Mutating a nanobody against a KTSC domain-containing protein

The starting design is a 120-residue nanobody directed at a KTSC domain-containing protein from Salisediminibacterium. All structures and outcomes here are computed, and none rests on a binding measurement.

Target sequence: MEQTTIRDGYFDHLKFDDSNKQLHVRFSSGKYFLHYEVNKFDYIGLLSSSQMRRYYEDTILKKYPPEDMKN

Starting nanobody: QVKLQQSGGGLVQPGGSLRLSCAASESIFGIYYIGWYRQAPGNQRELVATISSDGSTGYADSVKGRFTISRDNAKNTVYLQMNNLEPGDTAVYYCNLLQLSRSGRLFNYWGQGTQVTVSS

Predicted complex (target, then binder):
């Protein structure tokens, strides 16, 4: 599982489970979303974006509805 | 800092081929992801092809079967082979390296861009 520390005021960190195609998103607020069936191409697009929040909201949230996790 | 020097663009007729190169100033062995992006006038930069450290590749639907990303770690160089080019492939192409530190911090490095023009 790949983990990337962002800490940009919106994201805290991301974890991508390539085996299960799951994206874990921990927000700076402490919220935690889990996205299922995430294409690795879209994850890489997110990491390389100059505006990660906008990419996440416009691409990831729209394509991959999250489960709000309590942890 | 990693510096990226691109080459190989130009003008080509529809159906033609080009090979883009991106030479890194330091070793690319172990780099997290390497990608090619393109940007046409008036559009946002879009991801075209990726290759990860384990050699797995990914492509945008618009280029699948026509474009091939590869890497030569010995030459610290990444390539994009573009076949059966179409006018819609006209853009400035950028190479990108995503480096993940041991602490999980992400570094993005961009090449200077190279123009590809597909025109009859």
């Amino acid at each position: 599982m790949e983990q990337t520390t962002i800490r940009d005021g919106y994201f805290d960190h991301l974890k991508f489970d390539d085996s299960n195609k799951q994206l874990h998103v921990r927000f700076s607020s402490g919220k935690y979303f889990l996205h299922y069936e995430v294409n690795k191409f879209d994850y890489i697009g997110l990491l390389s974006s100059s505006q990660m929040r906008r990419y996440y909201e416009d691409t990831i949230l729209k394509k991959y509805p999250p489960e709000d996790m309590k942890n | 800092q990693v510096k990226l020097q691109q080459s190989g663009g130009g003008l080509v007729q529809p159906g033609g081929s080009l090979r883009l190169s991106c030479a890194a100033s330091e070793s690319i062995f172990g780099i997290y992801y390497i990608g090619w992006y393109r940007q046409a006038p008036g559009n946002q930069r879009e991801l075209v092809a990726t290759i990860s450290s384990d050699g797995s590749t990914g492509y945008a639907d618009s280029v699948k079967g026509r474009f091939t990303i590869s890497r030569d770690n010995a030459k610290n160089t990444v390539y994009l082979q573009m076949n059966n080019l179409e006018p819609g492939d006209t853009a400035v192409y950028y190479c990108n390296l995503l480096q993940l530190s041991r602490s999980g911090r992400l570094f993005n490095y961009w090449g200077q861009g190279t123009q590809v023009t597909v025109s009859s």

Numbering runs sequentially along each chain rather than following an antibody scheme. The nanobody sits on a helical stretch of the target, from Lys40 to Ser48, and on its N-terminal strand. From CDR1, Tyr32 and Tyr33 hydrogen-bond to target Glu2, and Tyr33 also lies against the helix. Framework residues Tyr37, Leu47 and Ala60, with Thr50 of CDR2, cover more of the helix, while CDR3 spans helix and strand. Each variant is made from, and compared with, the best design so far, called the parent sequence.

1. Leu100Ser shortens a CDR3 side chain that rests on target Thr4. It would seem that this leaves predicted affinity where it was. Serine makes no lasting contact, which suggests that the leucine's packing adds little here. The parent sequence stays.

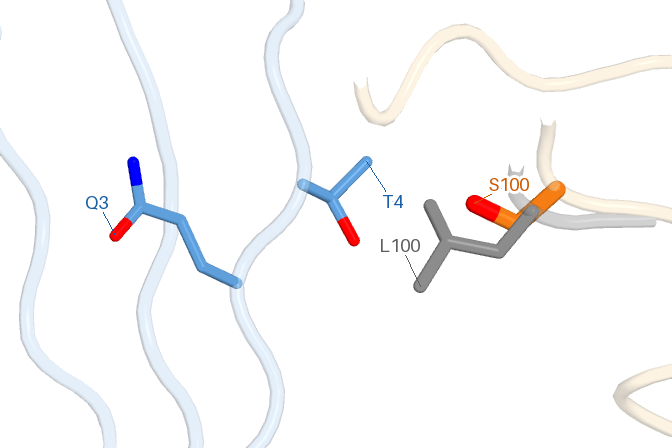
Leu100Ser near target Gln3 and Thr4, with the old side chain gray, the new one orange and target residues blue. Here and below, any dashes link polar atoms that lie close in one sampled model; the description keeps to bonds found in a majority of the models.

2. Tyr33Trp + Thr50Phe + Ser52Tyr enlarges neighboring binder residues. Tyr33 bonds to target Glu2 and lies against Lys40, Ile44 and Leu47; Thr50 meets target Ile44, and Ser52 grazes target Lys40. Computationally, this variant binds less favorably than the parent sequence and is dropped. It has no reliable placement on the target. Crowding is plausible, but no single mutation can be blamed.

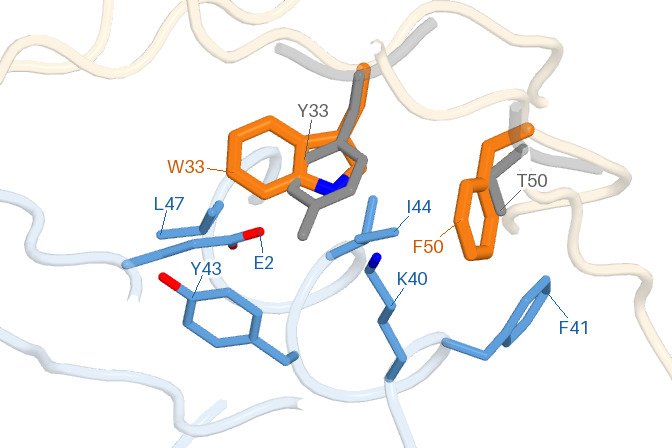
Tyr33Trp and Thr50Phe laid onto the parent sequence's pose, near target Glu2, Lys40, Ile44 and Leu47.

3. Leu98Glu changes a CDR3 residue nestled against target Leu47 and Ser48. The mutation greatly weakens predicted binding and is discarded. No convincing complex forms, probably because a carboxylate would have to give up water to sit against a hydrophobic patch.

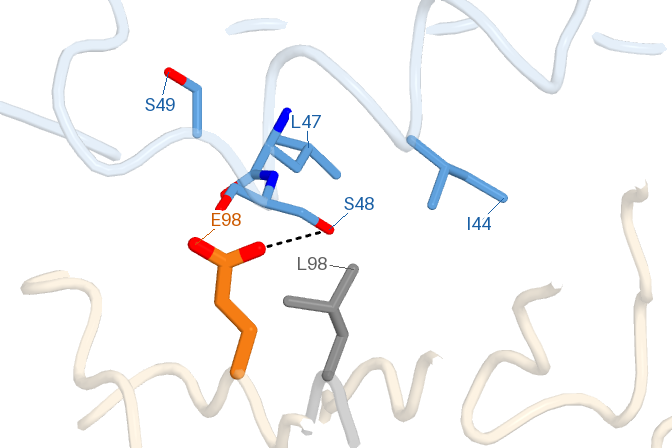
Leu98Glu near target Ile44, Leu47 and Ser48.

4. Asn108Ala removes a CDR3 amide that hydrogen-bonds to the backbone of target Leu47. Computed affinity turns out essentially unchanged, so Asn108 stays. Alanine has no persistent contact. The lost bond may be worth little because water can replace it.

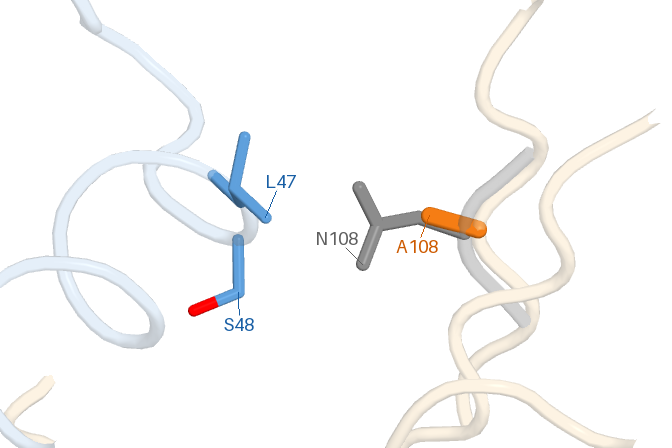
Asn108Ala near target Leu47 and Ser48.

5. Gly58Leu adds a side chain in CDR2, where glycine only brushes target Phe41. After this mutation, the binder is expected to bind tighter. Leu58 settles against target Lys40 and Phe41, and binder Asn108 gains packing with target Ser48. Leucine likely helps by covering the aromatic ring and the hydrocarbon part of the lysine. This variant becomes the parent sequence.

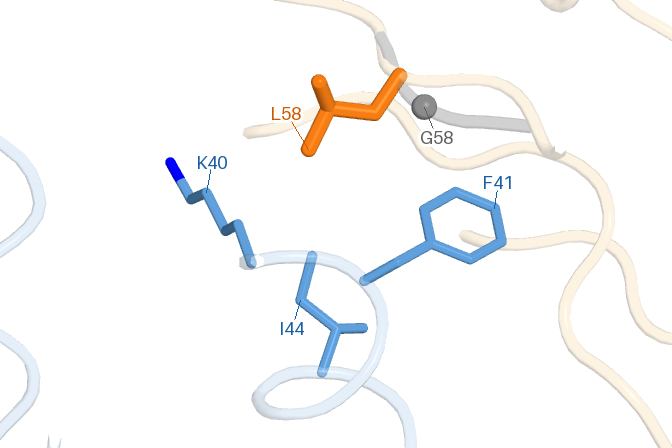
Gly58Leu near target Lys40, Phe41 and Ile44.

6. Phe107Leu alters a CDR3 residue with no regular target contact. It would seem that computed affinity stays about level. Leucine also stays clear of the target, consistent with a position outside the interface, although binder Tyr33 gains packing with target Glu2. The mutation is not adopted here.

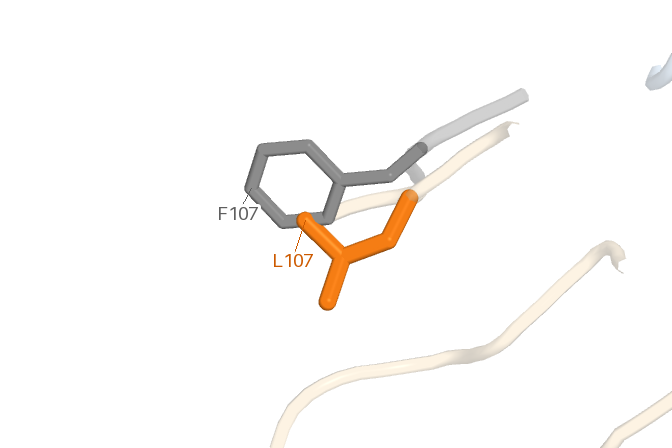
Phe107Leu, with no target residue close enough to draw.

7. Tyr33Asp + Leu58Glu + Gly104Asn touches every CDR. In this parent sequence, Tyr33 bonds to target Lys40 and lies against it and Ile44, Leu58 covers target Lys40 and Phe41, and Gly104 pairs its backbone with target Thr5. Computationally, the variant binds far less favorably and is rejected. Its position on the target is uncertain. Lys40 might seem to invite acids, but lost nonpolar packing probably outweighs any attraction; the individual effects cannot be separated.

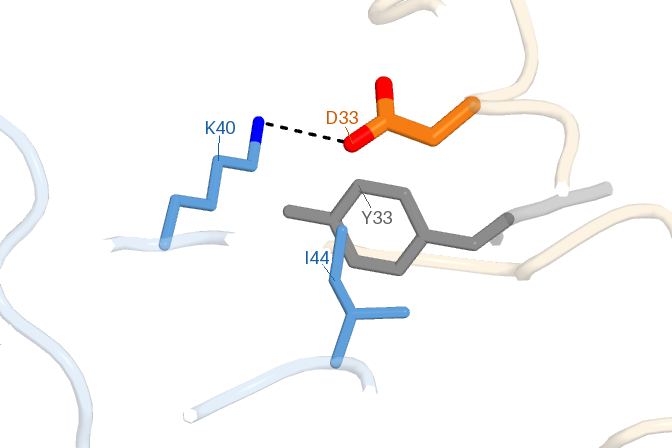
Tyr33Asp near target Lys40 and Ile44.

8. Tyr32Asn + Ser103Arg + Phe107Leu changes CDR1 and CDR3. Tyr32 bonds to target Glu2 and Tyr43 and leans on Glu2 and Leu47, Ser103 skims target Thr5, and Phe107 has no stable contact. The combination improves predicted binding and becomes the parent sequence. Asn32 hardly reaches target Glu2, Arg103 makes a backbone hydrogen bond to target Thr5, and Leu107 remains out of contact. Binder Tyr33 and Leu100 gain packing with target Glu2, while Tyr33 loses its bond to Lys40. Binder Asn108 trades packing on target Ser48 for a bond to its backbone. Since Phe107Leu alone is neutral, the gain probably involves one or both of the other mutations.

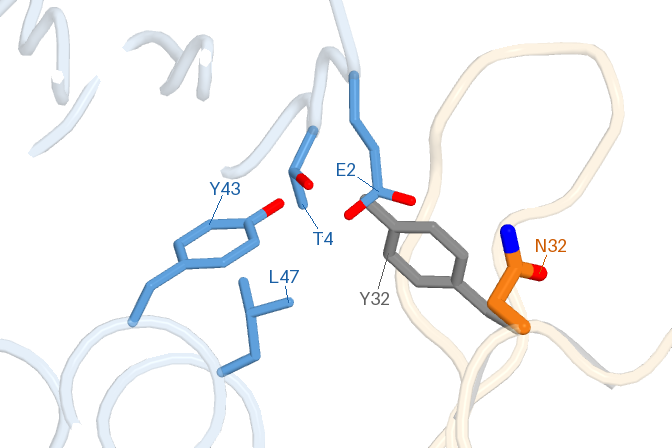
Tyr32Asn near target Glu2, Tyr43 and Leu47.

9. Gly104Ala adds a methyl group where the CDR3 backbone pairs with target Thr5. Predicted affinity turns out much the same, and glycine stays. Alanine preserves the pairing and adds contact with target Gln3, so there appears to be room for a methyl but little reward.

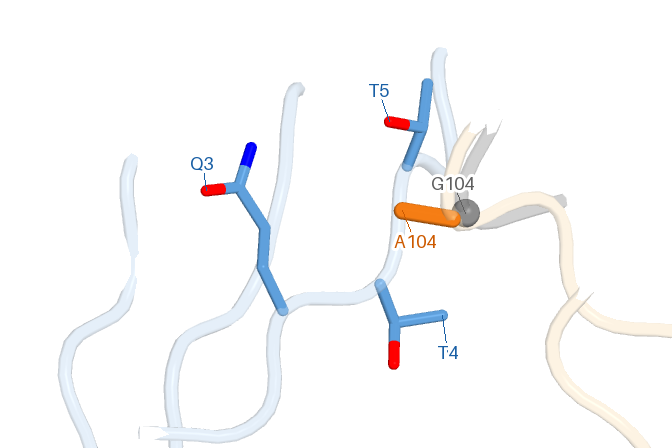
Gly104Ala near target Gln3, Thr4 and Thr5.

10. Tyr33Gln replaces the CDR1 ring that now bonds to target Glu2 and lies among Glu2, Lys40, Tyr43 and Ile44. After this mutation, the modelled binder likely binds much more loosely, so Tyr33 stays. No dependable pose emerges. Glutamine can donate hydrogen bonds, but presumably cannot replace the ring's broad packing surface.

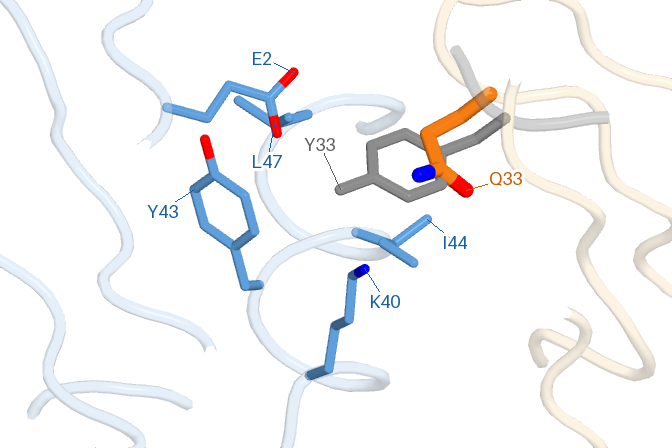
Tyr33Gln near target Glu2, Lys40, Tyr43 and Ile44.

11. Asn32Trp + Leu58Phe + Leu100Trp puts an aromatic residue in each CDR. Asn32 grazes target Glu2, Leu58 covers target Lys40 and Phe41, and Leu100 meets target Glu2 and Thr4. It would seem that these leave predicted affinity lower, and they are not kept. Trp32 finds no steady partner, Phe58 contacts target Lys40 and Ile44 instead of Phe41, and Trp100 bonds to target Thr4 and leans on it and Leu47. Binder Arg103 loses its bond to target Thr5, and binder Leu106 leaves target Thr4. The added bulk may disturb the fit, though which ring is responsible is unclear.

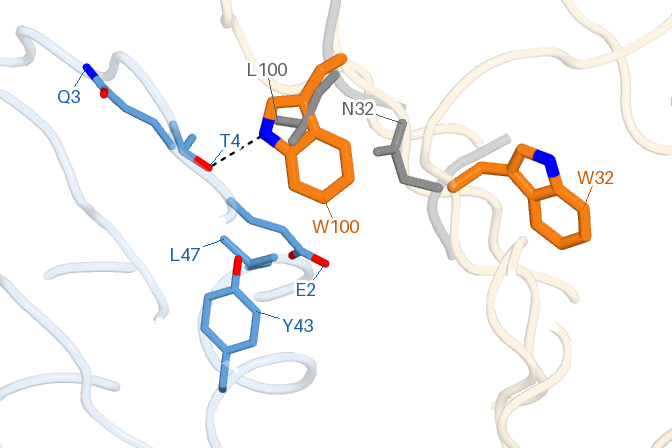
Leu100Trp and Asn32Trp near target Glu2, Thr4, Tyr43 and Leu47.

12. Thr50Asp + Tyr59Asp + Leu100Gln alters CDR2 residues that lightly touch target Ile44 and Phe41, respectively, and the CDR3 leucine against target Glu2 and Thr4. Computationally, this variant binds much less favorably and is set aside. It cannot be placed with confidence. Position 100 has already tolerated serine, so suspicion falls on the acids near the hydrophobic helix face, though neither is tested alone.

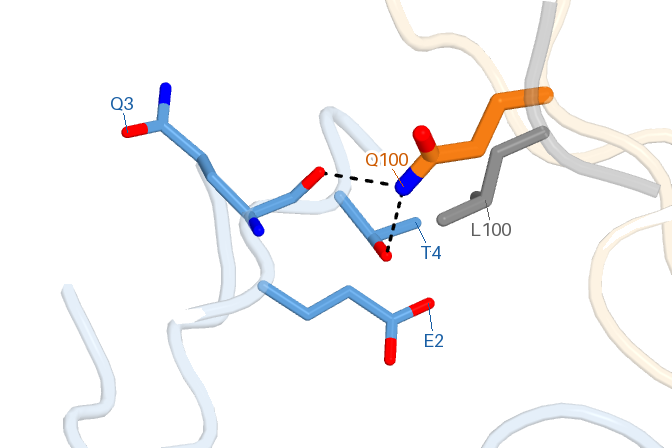
Leu100Gln near target Glu2, Gln3 and Thr4.

13. Tyr33Ile puts a branched hydrocarbon in place of the binder ring contacting target Glu2, Lys40, Tyr43 and Ile44. The mutation sharply weakens predicted binding and is dropped. No clear binding mode remains. Hydrophobicity alone seems insufficient, as isoleucine has neither the flat shape nor the hydroxyl that reaches Glu2.

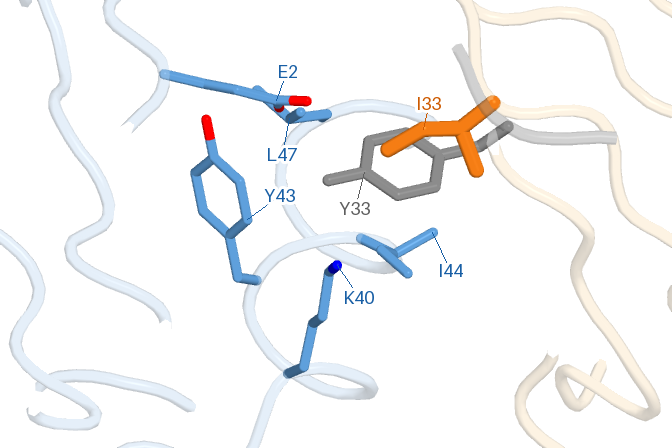
Tyr33Ile near target Glu2, Lys40, Tyr43 and Ile44.

14. Ser52His enlarges a CDR2 residue that just reaches target Lys40. Computed affinity turns out higher, making this the parent sequence. His52 hydrogen-bonds to target Glu2, plausibly because it can span a gap that serine cannot. CDR3 contacts also shift: binder Ser101 makes backbone bonds with target Thr4 and Thr5, and Arg102 with Thr5, replacing those of Arg103 and Gly104. Binder Leu106 leaves target Thr4. This rearrangement may share in the gain.

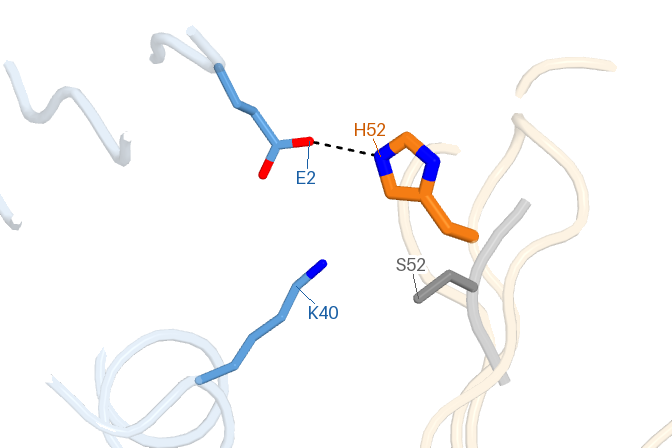
Ser52His near target Glu2 and Lys40.

15. Tyr33Asp, now on its own, replaces the binder ring that bonds to target Glu2 and rests on Glu2, Lys40 and Ile44. After this mutation, binding is expected to be far looser, and the parent sequence stands. No trustworthy pose is found. Aspartate likely both forfeits the ring's packing and repels Glu2.

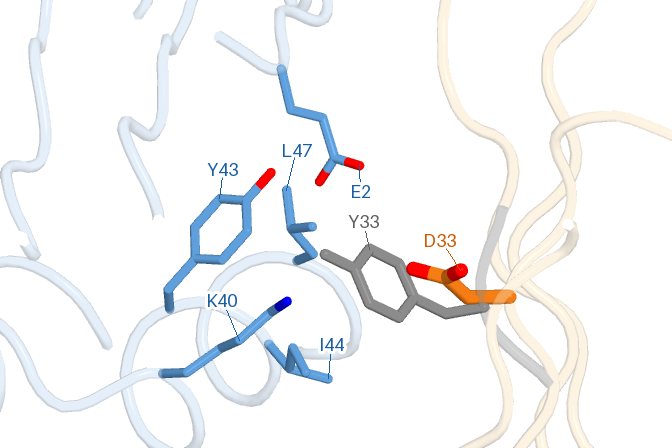
Tyr33Asp laid onto the parent sequence's pose, near target Glu2, Lys40 and Ile44.

16. Leu58Tyr changes the CDR2 side chain covering target Lys40 and Phe41. It would seem that this leaves predicted affinity much lower, so leucine stays. Tyr58 touches the same residues, and local contacts do not explain the drop. Farther away, binder Ser101 loses its backbone bonds and Leu100 leaves target Thr4, while binder Gly104 pairs with target Thr5 again. The larger ring may shift how the nanobody sits.

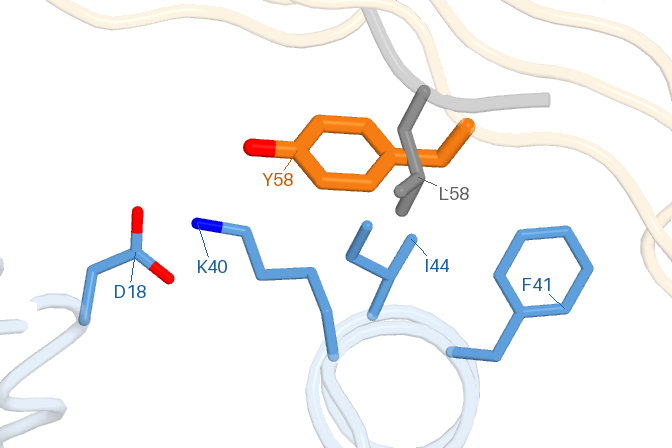
Leu58Tyr near target Asp18, Lys40, Phe41 and Ile44.

17. Tyr33Leu substitutes an aliphatic side chain for the binder ring meeting target Glu2, Lys40 and Ile44. Computationally, the variant binds far less favorably and is discarded. Its placement is unresolved. Like isoleucine, leucine probably fails to combine helix packing with a bond to Glu2.

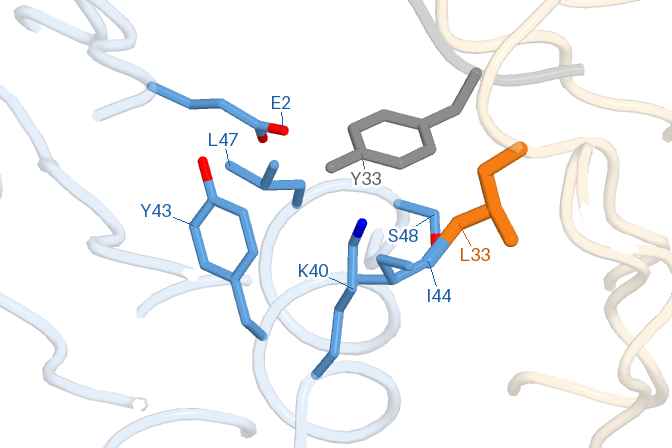
Tyr33Leu near target Glu2, Lys40, Ile44 and Leu47.

18. Tyr33Trp + Tyr59Asp + Arg105Tyr changes that same ring, along with binder Tyr59, which skims target Phe41, and Arg105, which skims target Thr5 and Ile6. The combination strongly weakens predicted binding and is not kept. Trp33 lies against target Glu2 and Ile44 but loses the hydrogen bond and the Lys40 contact. Asp59 stays marginal, Tyr105 rests on target Thr5, and binder Ser101 loses its backbone bonds. A poor tryptophan fit would agree with the other results at position 33, but this variant does not isolate it.

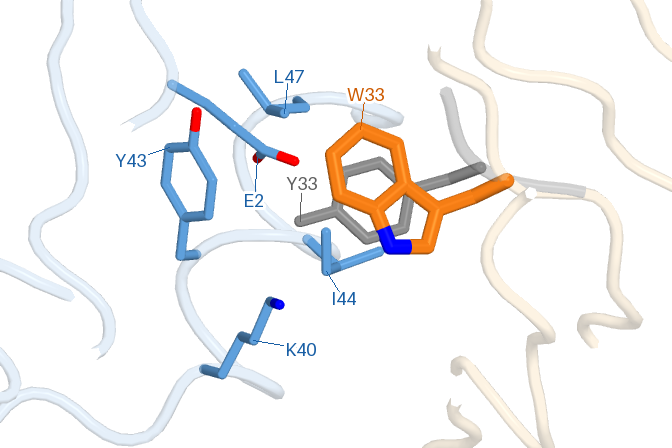
Tyr33Trp near target Glu2, Lys40, Tyr43 and Ile44.

The best design overall is variant 14, carrying Tyr32Asn + Ser52His + Gly58Leu + Ser103Arg + Phe107Leu. It is predicted to bind far better than the starting design, with a confidently modelled interface.

Final nanobody: QVKLQQSGGGLVQPGGSLRLSCAASESIFGINYIGWYRQAPGNQRELVATIHSDGSTLYADSVKGRFTISRDNAKNTVYLQMNNLEPGDTAVYYCNLLQLSRRGRLLNYWGQGTQVTVSS

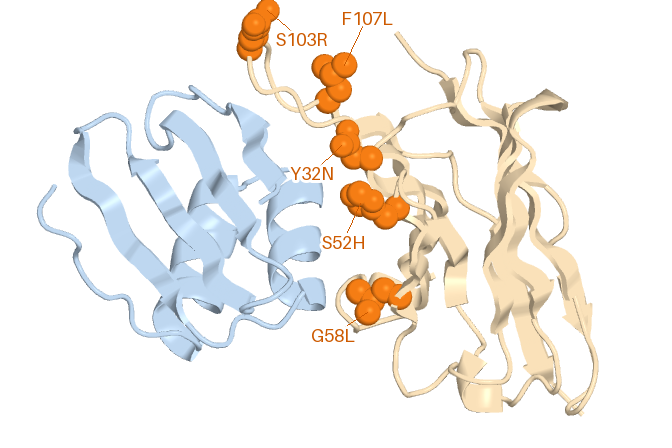
The final complex, with the target pale blue, the binder pale orange and side chains that differ from the start as orange spheres.

For this target, the predictions favor nonpolar coverage of the helix and hydrogen bonds to the N-terminal strand. Binder position 33 wants tyrosine, whose ring covers target Lys40 and Ile44 while it bonds to Glu2. Histidine at binder position 52 gives Glu2 another partner. Leucine suits binder position 58, over target Lys40 and Phe41, and position 98, over target Leu47 and Ser48.

Around these, binder Tyr37, Leu47, Ala60, Leu106 and Trp110 complete the interface, though none is tested by mutation. CDR3 holds target Thr4 and Thr5 largely through backbone bonds, and binder positions 100, 104, 107 and 108 each tolerate a modest substitution. The predictions argue against replacing Tyr33, placing acids against the helix's hydrophobic face, or enlarging Leu58 to tyrosine.